# Mutating a minibinder against the ribonuclease VapC

The binding site on the bacterial ribonuclease VapC posed a mixed chemical problem. It combined hydrophobic patches of leucine, phenylalanine and tryptophan with charged arginines, exposed backbone and a glycine-containing loop. A binder had to cover the nonpolar surface while compensating the polar groups for any water it displaced.

Target sequence: MRNIVADTGPLVALFYRRDRDHARVRAFLRDTPCVLATTWLVATETWHLLPAAARLQWMRWIVNGGVAVFELAPEDPRAMLALLERHRDRPMDLADASLLVLADRLGVHEILTLDRADFDTYRLPGGTPFVQVL

Starting binder sequence: DEDDEDDEDEEDEEFYKKYAKKQAKNMVKQAKAALKKVKKKGSATKRERFLLRFFYRMFKIFYSNGDDLNLSKAELKELKKLIKKLKKVIKKLD

Folding the sequences together gives this model.
């Protein structure tokens, strides 16, 4: 069974029918047995990027366990800072840093993202690259 | 038109609920495998403890939302048994 960490882009695309990637993300989720995991930083970012009409659907999906949303542990900001400093030359979003910390904690290497270029450059703390599933 | 938009919203909601139920089934499979592995080893790694606590929390959510997820009485009963098992194992590992 696959565990996949989810980035903001695909989550926005899933809940916004007019997003150019809506059908692609929906098809992936339909066809791929997996457990999606993300962070509250990503979830908050997704909320802000969604049109008002879709925000309650997004929250309802979280409440129903469609995606597993993890809170940060007290030690995570230090780990996130280290990742942000390591990727200074190719700036990493704060939400992205939280996904790397989550992925490392879960032992997960697969990521659902529409931001291929940036995630190709990121490395988990052990040096392992992500495997992009889209 | 608003009528067409309402039909699409209802269809989207069915997809989201169906996926959440599928997610719950996938997590049940993972939790059973993790419990079996921990029982056989007699111990749990830091990562395994994190996952067991996570499954416990998620299954309480699925149990609470059983109507929204169209869970049967049998599925709810199985989920309740799994929640109790997870709680006991987590307490023993602490």
């Amino acid at each position: 069974m696959r565990n996949i960490v989810a980035d903001t882009g695909p989550l926005v695309a899933l809940f916004y029918r007019r997003d150019r990637d809506h059908a692609r993300v929906r098809a992936f989720l339909r066809d791929t047995p997996c457990v999606l995991a993300t962070t509250w930083l990503v979830a908050t970012e997704t909320w802000h990027l969604l049109p008002a009409a879709a925000r309650l659907q997004w929250m309802r999906w979280i409440v129903n366990g469609g995606v597993a949303v993890f809170e940060l542990a007290p030690e995570d900001p230090r780990a996130m800072l280290a990742l942000l400093e390591r990727h200074r030359d190719r700036p990493m979003d704060l939400a992205d840093a939280s996904l790397l910390v989550l992925a490392d904690r879960l032992g997960v290497h697969e990521i659902l993202t529409l931001d291929r270029a940036d995630f190709d450059t990121y490395r988990l703390p052990g040096g392992t690259p992500f495997v992009q599933v889209l | 038109d608003e009528d067409d938009e309402d039909d699409e919203d209802e269809e989207d909601e069915e997809f989201y609920k169906k996926y959440a139920k599928k997610q719950a089934k996938n997590m049940v499979k993972q939790a059973k495998a993790a419990l079996k592995k921990v029982k056989k080893k007699g111990s749990a790694t830091k990562r395994e403890r994190f996952l067991l606590r996570f499954f416990y929390r998620m299954f309480k959510i699925f149990y609470s939302n059983g109507d929204d997820l169209n869970l049967s009485k049998a599925e709810l009963k199985e989920l309740k048994k799994l929640i109790k098992k997870l709680k006991k194992v987590i307490k023993k590992l602490d």

Nothing was tested at the bench: all structures and effects on binding were a model's predictions. The 94-residue minibinder met the target with two helices. Each trial mutated the template, meaning the best binder so far, and only a predicted improvement was carried forward.

## Trial 1: Glu8 to Lys and Tyr16 to Trp

In the binder's first helix, Glu8 formed a salt bridge with target Arg17. Tyr16 lay against target Leu14, Phe15, Gln57 and Trp61, hydrogen-bonding to the Leu14 backbone and, through its own backbone, to Trp61. Following both mutations, the binder was predicted to bind more weakly.

Lys8 put a positive charge beside the arginine, and Trp16 kept hydrophobic contacts but lost the tyrosine's hydrogen bonds. Binder Glu13 also lost its links to target Gln57 and Arg60. Either mutation could have been responsible.

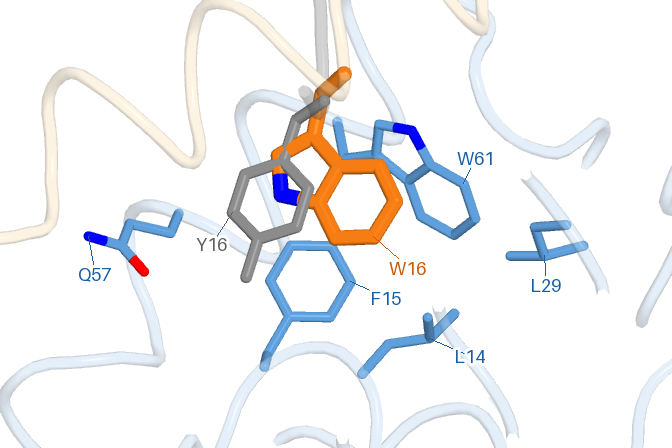
Tyr16 to Trp, with the old side chain gray, the new one orange and target Leu14, Phe15, Gln57 and Trp61 blue. The close-ups each come from a single predicted structure, whose polar contacts are dashed; the discussion ignores those that don't recur across predictions.

## Trial 2: Ala20 to Ser

Ala20, in the first helix, rested on target Asn64. Compared with the template, serine produced about equivalent predicted binding.

Ser20 kept that contact and added a hydrogen bond to the backbone of target Gly66. The bond may only have repaid the cost of taking a hydroxyl out of water.

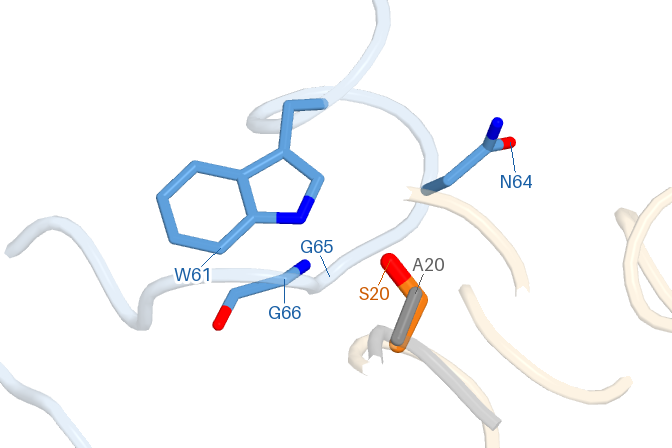
Ala20 to Ser, with target Trp61, Asn64, Gly65 and Gly66.

## Trial 3: Lys22 to Tyr and Leu51 to Lys

Lys22, in the first helix, hydrogen-bonded to the backbone of target Arg30, while Leu51, in the second, grazed target Leu106. Against the template, the prediction for this pair came out worse.

Tyr22 traded its bond for contact with target Thr32 and Pro33, and Lys51 met Leu106 and bonded to its backbone. The lost bond or the new charge beside a hydrophobic residue might have outweighed these gains.

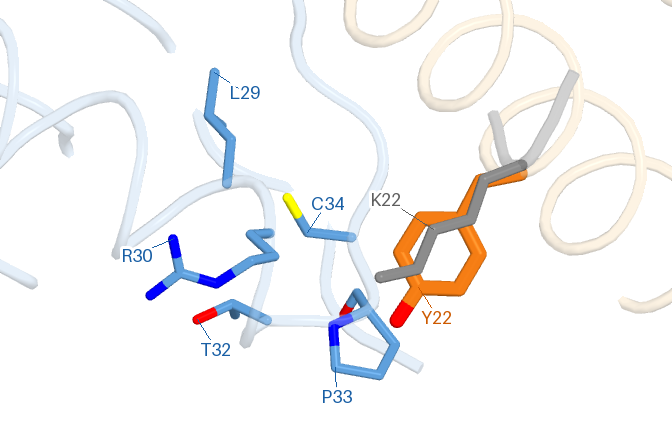
Lys22 to Tyr, with target Arg30, Thr32 and Pro33.

## Trial 4: Phe54 to Met

Phe54, in the second helix, lay against target Ala68 and Phe70. In silico, the methionine variant's affinity improved, and it became the template.

Met54 kept only the Phe70 contact, and binder Arg47 lost a hydrogen bond to the backbone of target Arg105. The contacts did not explain the gain, though a flexible chain may have fitted more easily than a rigid ring.

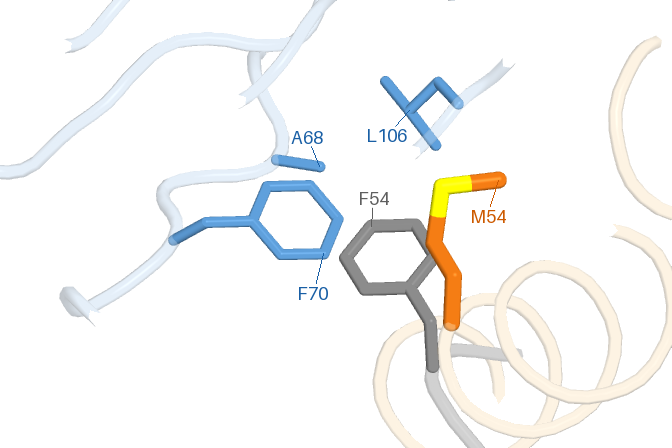
Phe54 to Met, with target Ala68, Phe70 and Leu106.

## Trial 5: Phe15 to Ala

Phe15, in the first helix, leaned on target Arg26. What alanine did, basically, was leave predicted binding as it was.

Ala15 scarcely reached the arginine. Some contacts elsewhere disappeared, but binder Tyr19 gained a hydrogen bond to target Arg26, and binder Arg47 a salt bridge with target Asp104. The ring seemed dispensable, perhaps because other residues compensated.

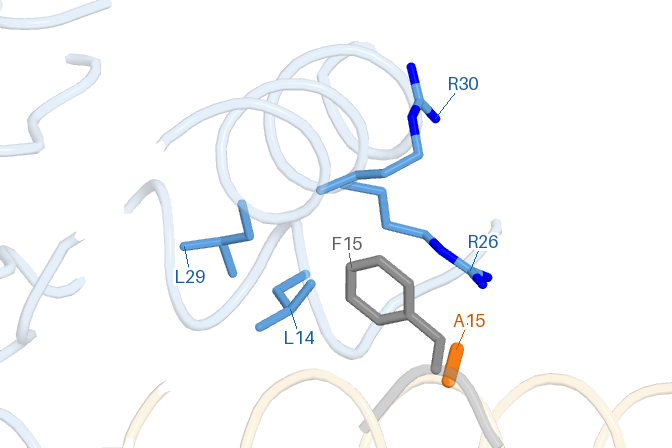
Phe15 to Ala, with target Leu14, Arg26, Leu29 and Arg30.

## Trial 6: Tyr16 to Val and Asn26 to Leu

Tyr16 occupied the patch around target Leu14 and Trp61. Farther along the first helix, Asn26 touched target Met1 and hydrogen-bonded to the backbone of target Cys34. Together, these mutations disfavored binding in the model.

Val16 reached only Trp61, while Leu26 touched target Met1, Pro33 and Cys34 without the hydrogen bond. Both new side chains lacked polar groups, and valine covered less surface, so either could have contributed.

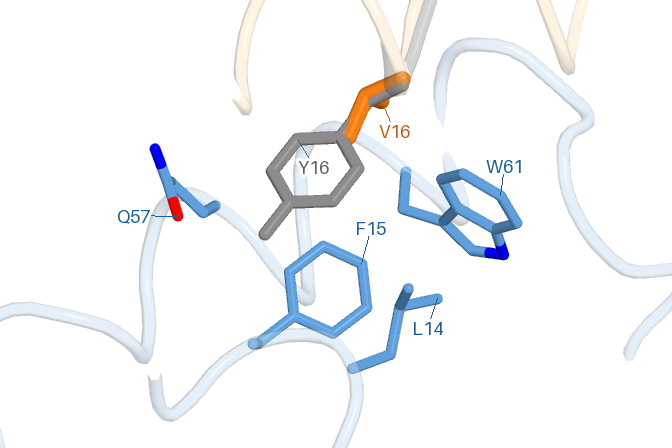
Tyr16 to Val, with target Leu14, Phe15, Gln57 and Trp61.

## Trial 7: Gln23 to Tyr

Gln23, in the first helix, sat on target Val35 and hydrogen-bonded to the backbones of target Leu36 and Gly66. Following the mutation, the binder was predicted to bind far more weakly.

Tyr23 touched more of the target, bonding to its backbone at Leu36 and Ala68. However, binder Glu13, Tyr16 and Tyr19 each lost an interaction. The bulky ring probably shifted the helix, gaining local contacts at the expense of the wider fit.

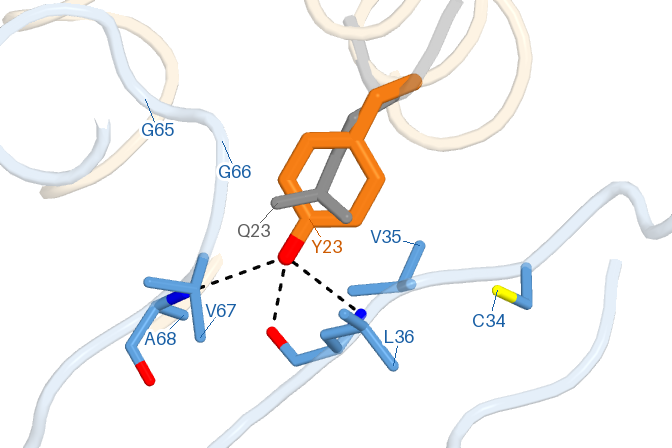
Gln23 to Tyr, with target Val35, Leu36, Gly66 and Ala68.

## Trial 8: Met58 to Ile

Met58, in the second helix, covered target Gly65 and Ala68. Compared with the template, isoleucine produced much looser predicted binding.

Ile58 kept Ala68 but lost Gly65, and binder Lys22 lost its bonds to the target backbone. Glycine exposes the main chain to close approach, which slender methionine may have exploited better than the shorter, branched isoleucine.

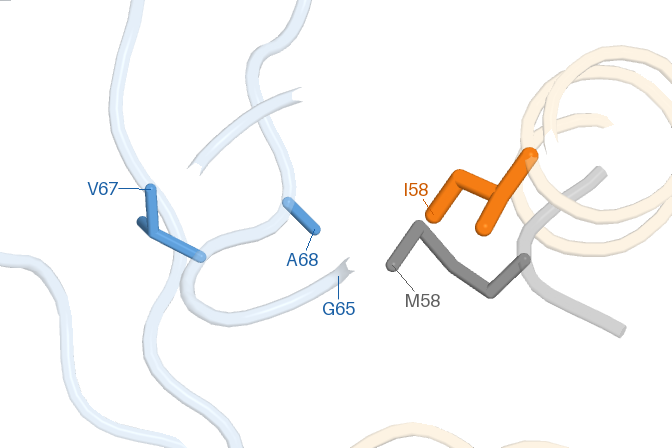
Met58 to Ile, with target Gly65, Val67 and Ala68.

## Trial 9: Glu8 to Asp

Glu8 held target Arg17 through packing, a salt bridge and a hydrogen bond from its own backbone. Against the template, the prediction for aspartate came out about equivalent.

The shorter Asp8 made no lasting target contact. Exposed salt bridges often contribute little because water competes for both charges, which may have applied here.

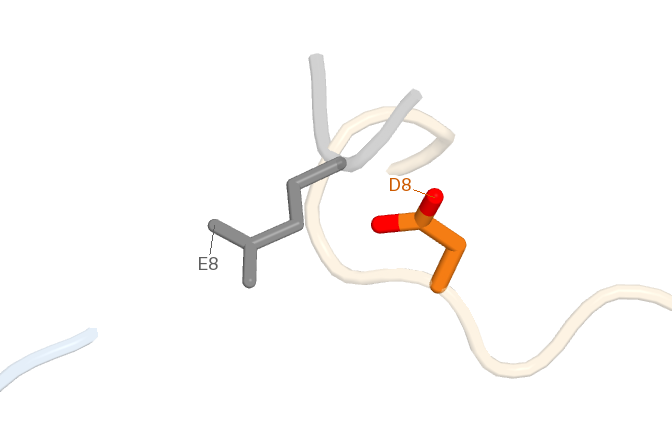
Glu8 to Asp, with the old binder laid onto the new pose and no target residue near enough to draw.

## Trial 10: Leu69 to Ala

Leu69, in the second helix, rested against target Asn64. In silico, the alanine variant's affinity declined relative to the template.

Ala69 had no stable hold on the target, and binder Gln23 lost its bond to the backbone of target Leu36. Leucine's reach probably helped keep the binder seated.

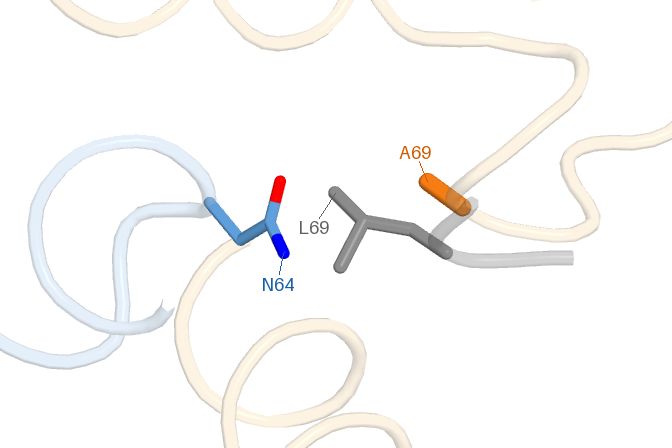
Leu69 to Ala, with target Asn64.

## Trial 11: Glu8 to Asp and Tyr16 to Lys

Glu8 paired with target Arg17, and Tyr16 nestled among target Leu14, Phe15, Gln57 and Trp61. In essence, these mutations reduced predicted binding.

Asp8 only brushed the arginine. Lys16 reproduced the tyrosine's hydrogen bonds but no longer packed against Trp61, and neighboring salt bridges were lost. Since Asp8 alone had been neutral, lysine was the likelier cause, perhaps because it put a charge where an aromatic ring had fitted.

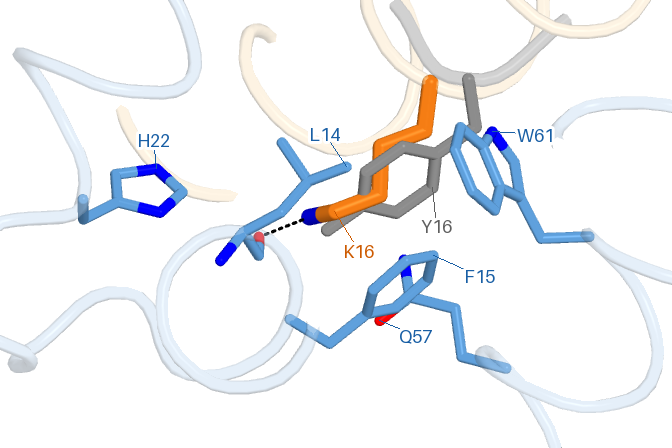
Tyr16 to Lys, with target Leu14, Phe15, Gln57 and Trp61.

## Trial 12: Phe50 to Leu and Leu69 to Arg

In the second helix, Phe50 contacted target Phe70, Leu102, Arg105 and Leu106, while Leu69 met target Asn64. These interface mutations strongly disfavored binding in the model.

Leu50 lost Phe70 and Leu102, whereas Arg69 kept its contact and added hydrogen bonds to Asn64. Poorer filling of the hydrophobic patch was a plausible cause, but the arginine's effect could not be separated.

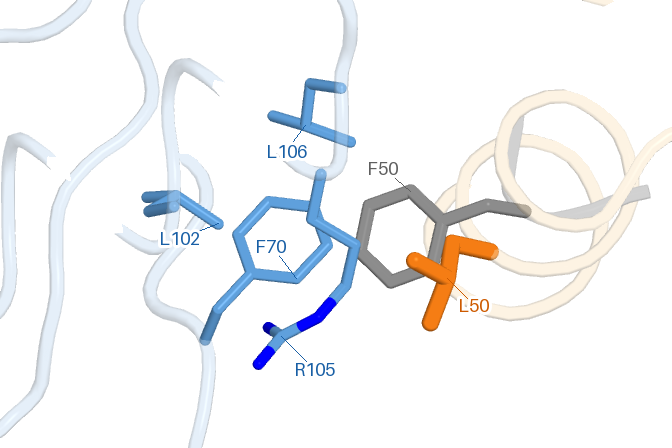
Phe50 to Leu, with target Phe70, Leu102, Arg105 and Leu106.

## Trial 13: Arg57 to Met and Ile61 to Val

In the second helix, Arg57 formed a salt bridge with target Glu71, and Ile61 touched target Asn64. Following both mutations, the binder was expected to bind about as strongly as before.

Met57 settled on target Phe70, and Val61 skimmed the target from Ile62 to Gly65. New hydrophobic contact may have offset the lost salt bridge, or neither mattered much.

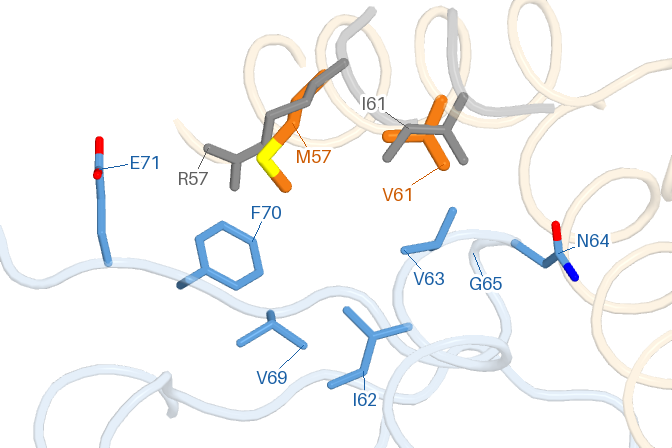
Arg57 to Met and Ile61 to Val, with target Asn64, Phe70 and Glu71.

## Trial 14: Gln23 to Tyr and Phe50 to Ile

Gln23 bonded to the target backbone at Leu36 and Gly66, and Phe50 filled the patch between target Phe70 and Leu106. Compared with the template, the pair produced much looser computed binding.

Tyr23 again spread over the glycine loop while binder Glu13 and Tyr16 lost bonds. Ile50 touched only target Arg105. Tyr23 alone had already caused a large predicted loss, so isoleucine's share remained unknown.

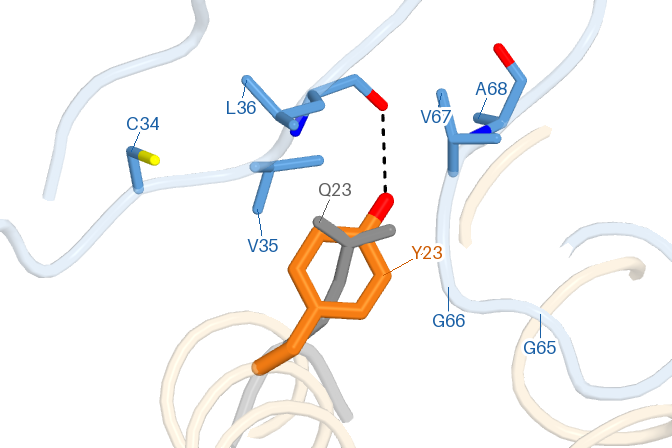
Gln23 to Tyr, with target Cys34, Val35, Leu36, Gly65 and Gly66.

## Trial 15: Tyr19 to Leu and Ile61 to Asn

Tyr19, in the first helix, contacted target Leu29, Leu36, Trp61 and Gly66, while binder Ile61 touched target Asn64. Against the template, the prediction came out about the same.

Leu19 retained Leu29 and Trp61, and binder Asn61 hydrogen-bonded to the backbone of target Val63. Both mutations might have been neutral, or their effects might have cancelled.

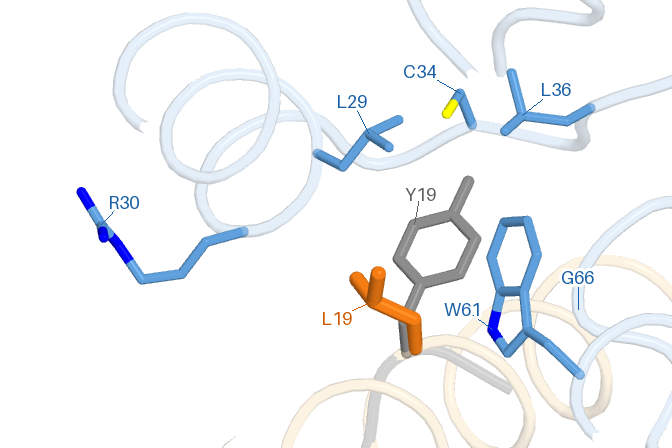
Tyr19 to Leu, with target Leu29, Leu36, Trp61 and Gly66.

## Trial 16: Phe15 to Ser and Met58 to Ile

Phe15 lay on target Arg26, and Met58 on target Gly65 and Ala68. In silico, this variant's affinity declined sharply relative to the template.

The model could not place the binder reliably, so its new contacts were unknown. Ile58 was the likelier cause, since it had been damaging alone, whereas removing the Phe15 ring had been tolerated.

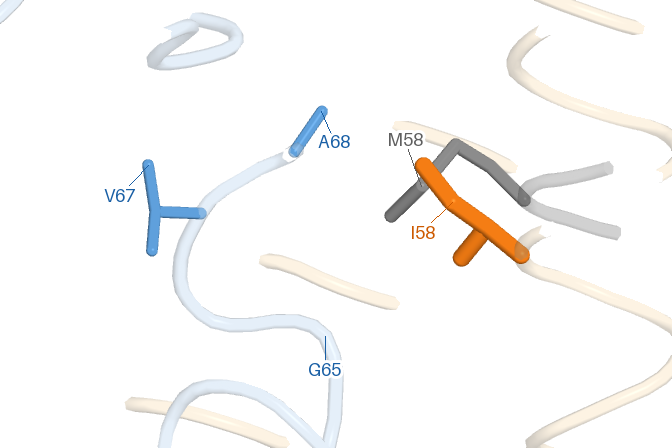
Met58 to Ile, with target Gly65, Val67 and Ala68.

## Trial 17: Tyr19 to Leu and Asp68 to Glu

Tyr19 lay among target Leu29, Leu36, Trp61 and Gly66, while Asp68, in the second helix, grazed target Asn64. What this pair did was greatly boost predicted binding, and both mutations joined Met54 in the template.

Leu19 contacted target Leu14, Leu29 and Trp61, while Glu68 still hardly reached Asn64. Binder Lys22 gained a bond to the backbone of target Thr32, and binder Asn26 packed against target Cys34. Leucine may have let the helix settle better, and glutamate generally suits helices better than aspartate. Neither could take sole credit, especially as Leu19 had brought no gain alongside Asn61.

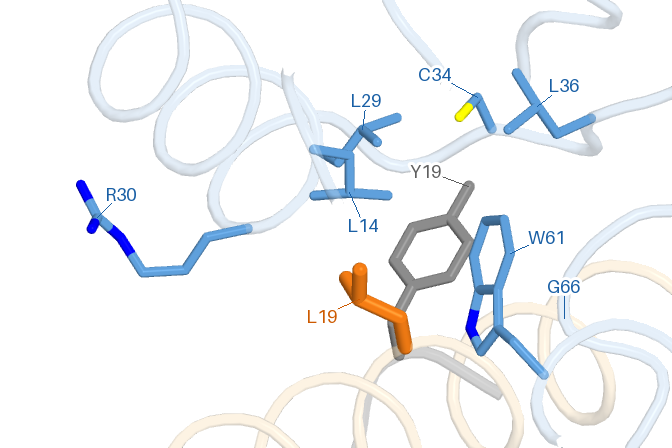
Tyr19 to Leu, with target Leu14, Leu29 and Trp61.

## Trial 18: Phe15 to Tyr

In the new template, Phe15 lay against target Arg26 and Arg30. Adding a hydroxyl to this ring disfavored binding in the model.

Tyr15 touched target Leu14 and Arg26 but left Arg30, and binder Lys22 lost its bond to target Thr32. Because alanine had been tolerated in the earlier template, the loss more likely came from accommodating the hydroxyl than from any need for phenylalanine.

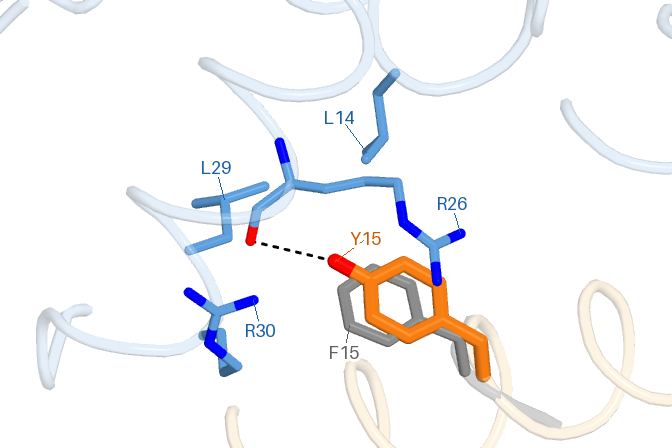
Phe15 to Tyr, with target Leu14, Arg26 and Arg30.

## The final design and what the target favored

The best design came from trial 17 and carried Tyr19 to Leu, Phe54 to Met and Asp68 to Glu. It was predicted to bind far better than the starting binder, with a confidently modelled interface.

Final binder sequence: DEDDEDDEDEEDEEFYKKLAKKQAKNMVKQAKAALKKVKKKGSATKRERFLLRMFYRMFKIFYSNGDELNLSKAELKELKKLIKKLKKVIKKLD

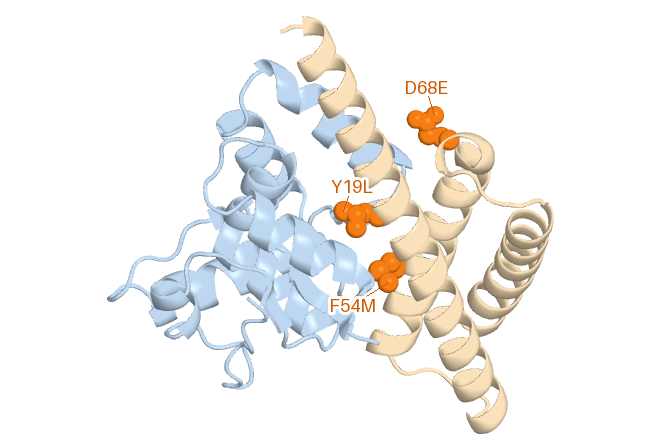
The final complex, with the target pale blue, the binder pale orange and the mutated Leu19, Met54 and Glu68 side chains as orange spheres.

On the binder's first helix, the predictions favored side chains that combined fit with hydrogen bonding: Tyr16 beside target Leu14 and Trp61, and slim, polar Gln23 against the target backbone. Lys22 and Asn26 also bonded to that backbone, and hydrophobic Leu19 did best when paired with Glu68. Of these positions, only 23 was mutated alone.

On the second helix, the predictions favored flexible Met54 against target Phe70, unbranched Met58 over target Gly65, and the reach of Leu69 toward target Asn64. Aromatic Phe50 appeared worth keeping, on the evidence of paired mutations.

Binder positions 8, 15, 20, 57 and 61 tolerated some change, though tyrosine at 15 and a pair including lysine at 8 fared worse. Above all, the predictions argued against a bulky ring at 23, branching at 58 and, less certainly, replacing the aromatic side chains at 16 and 50.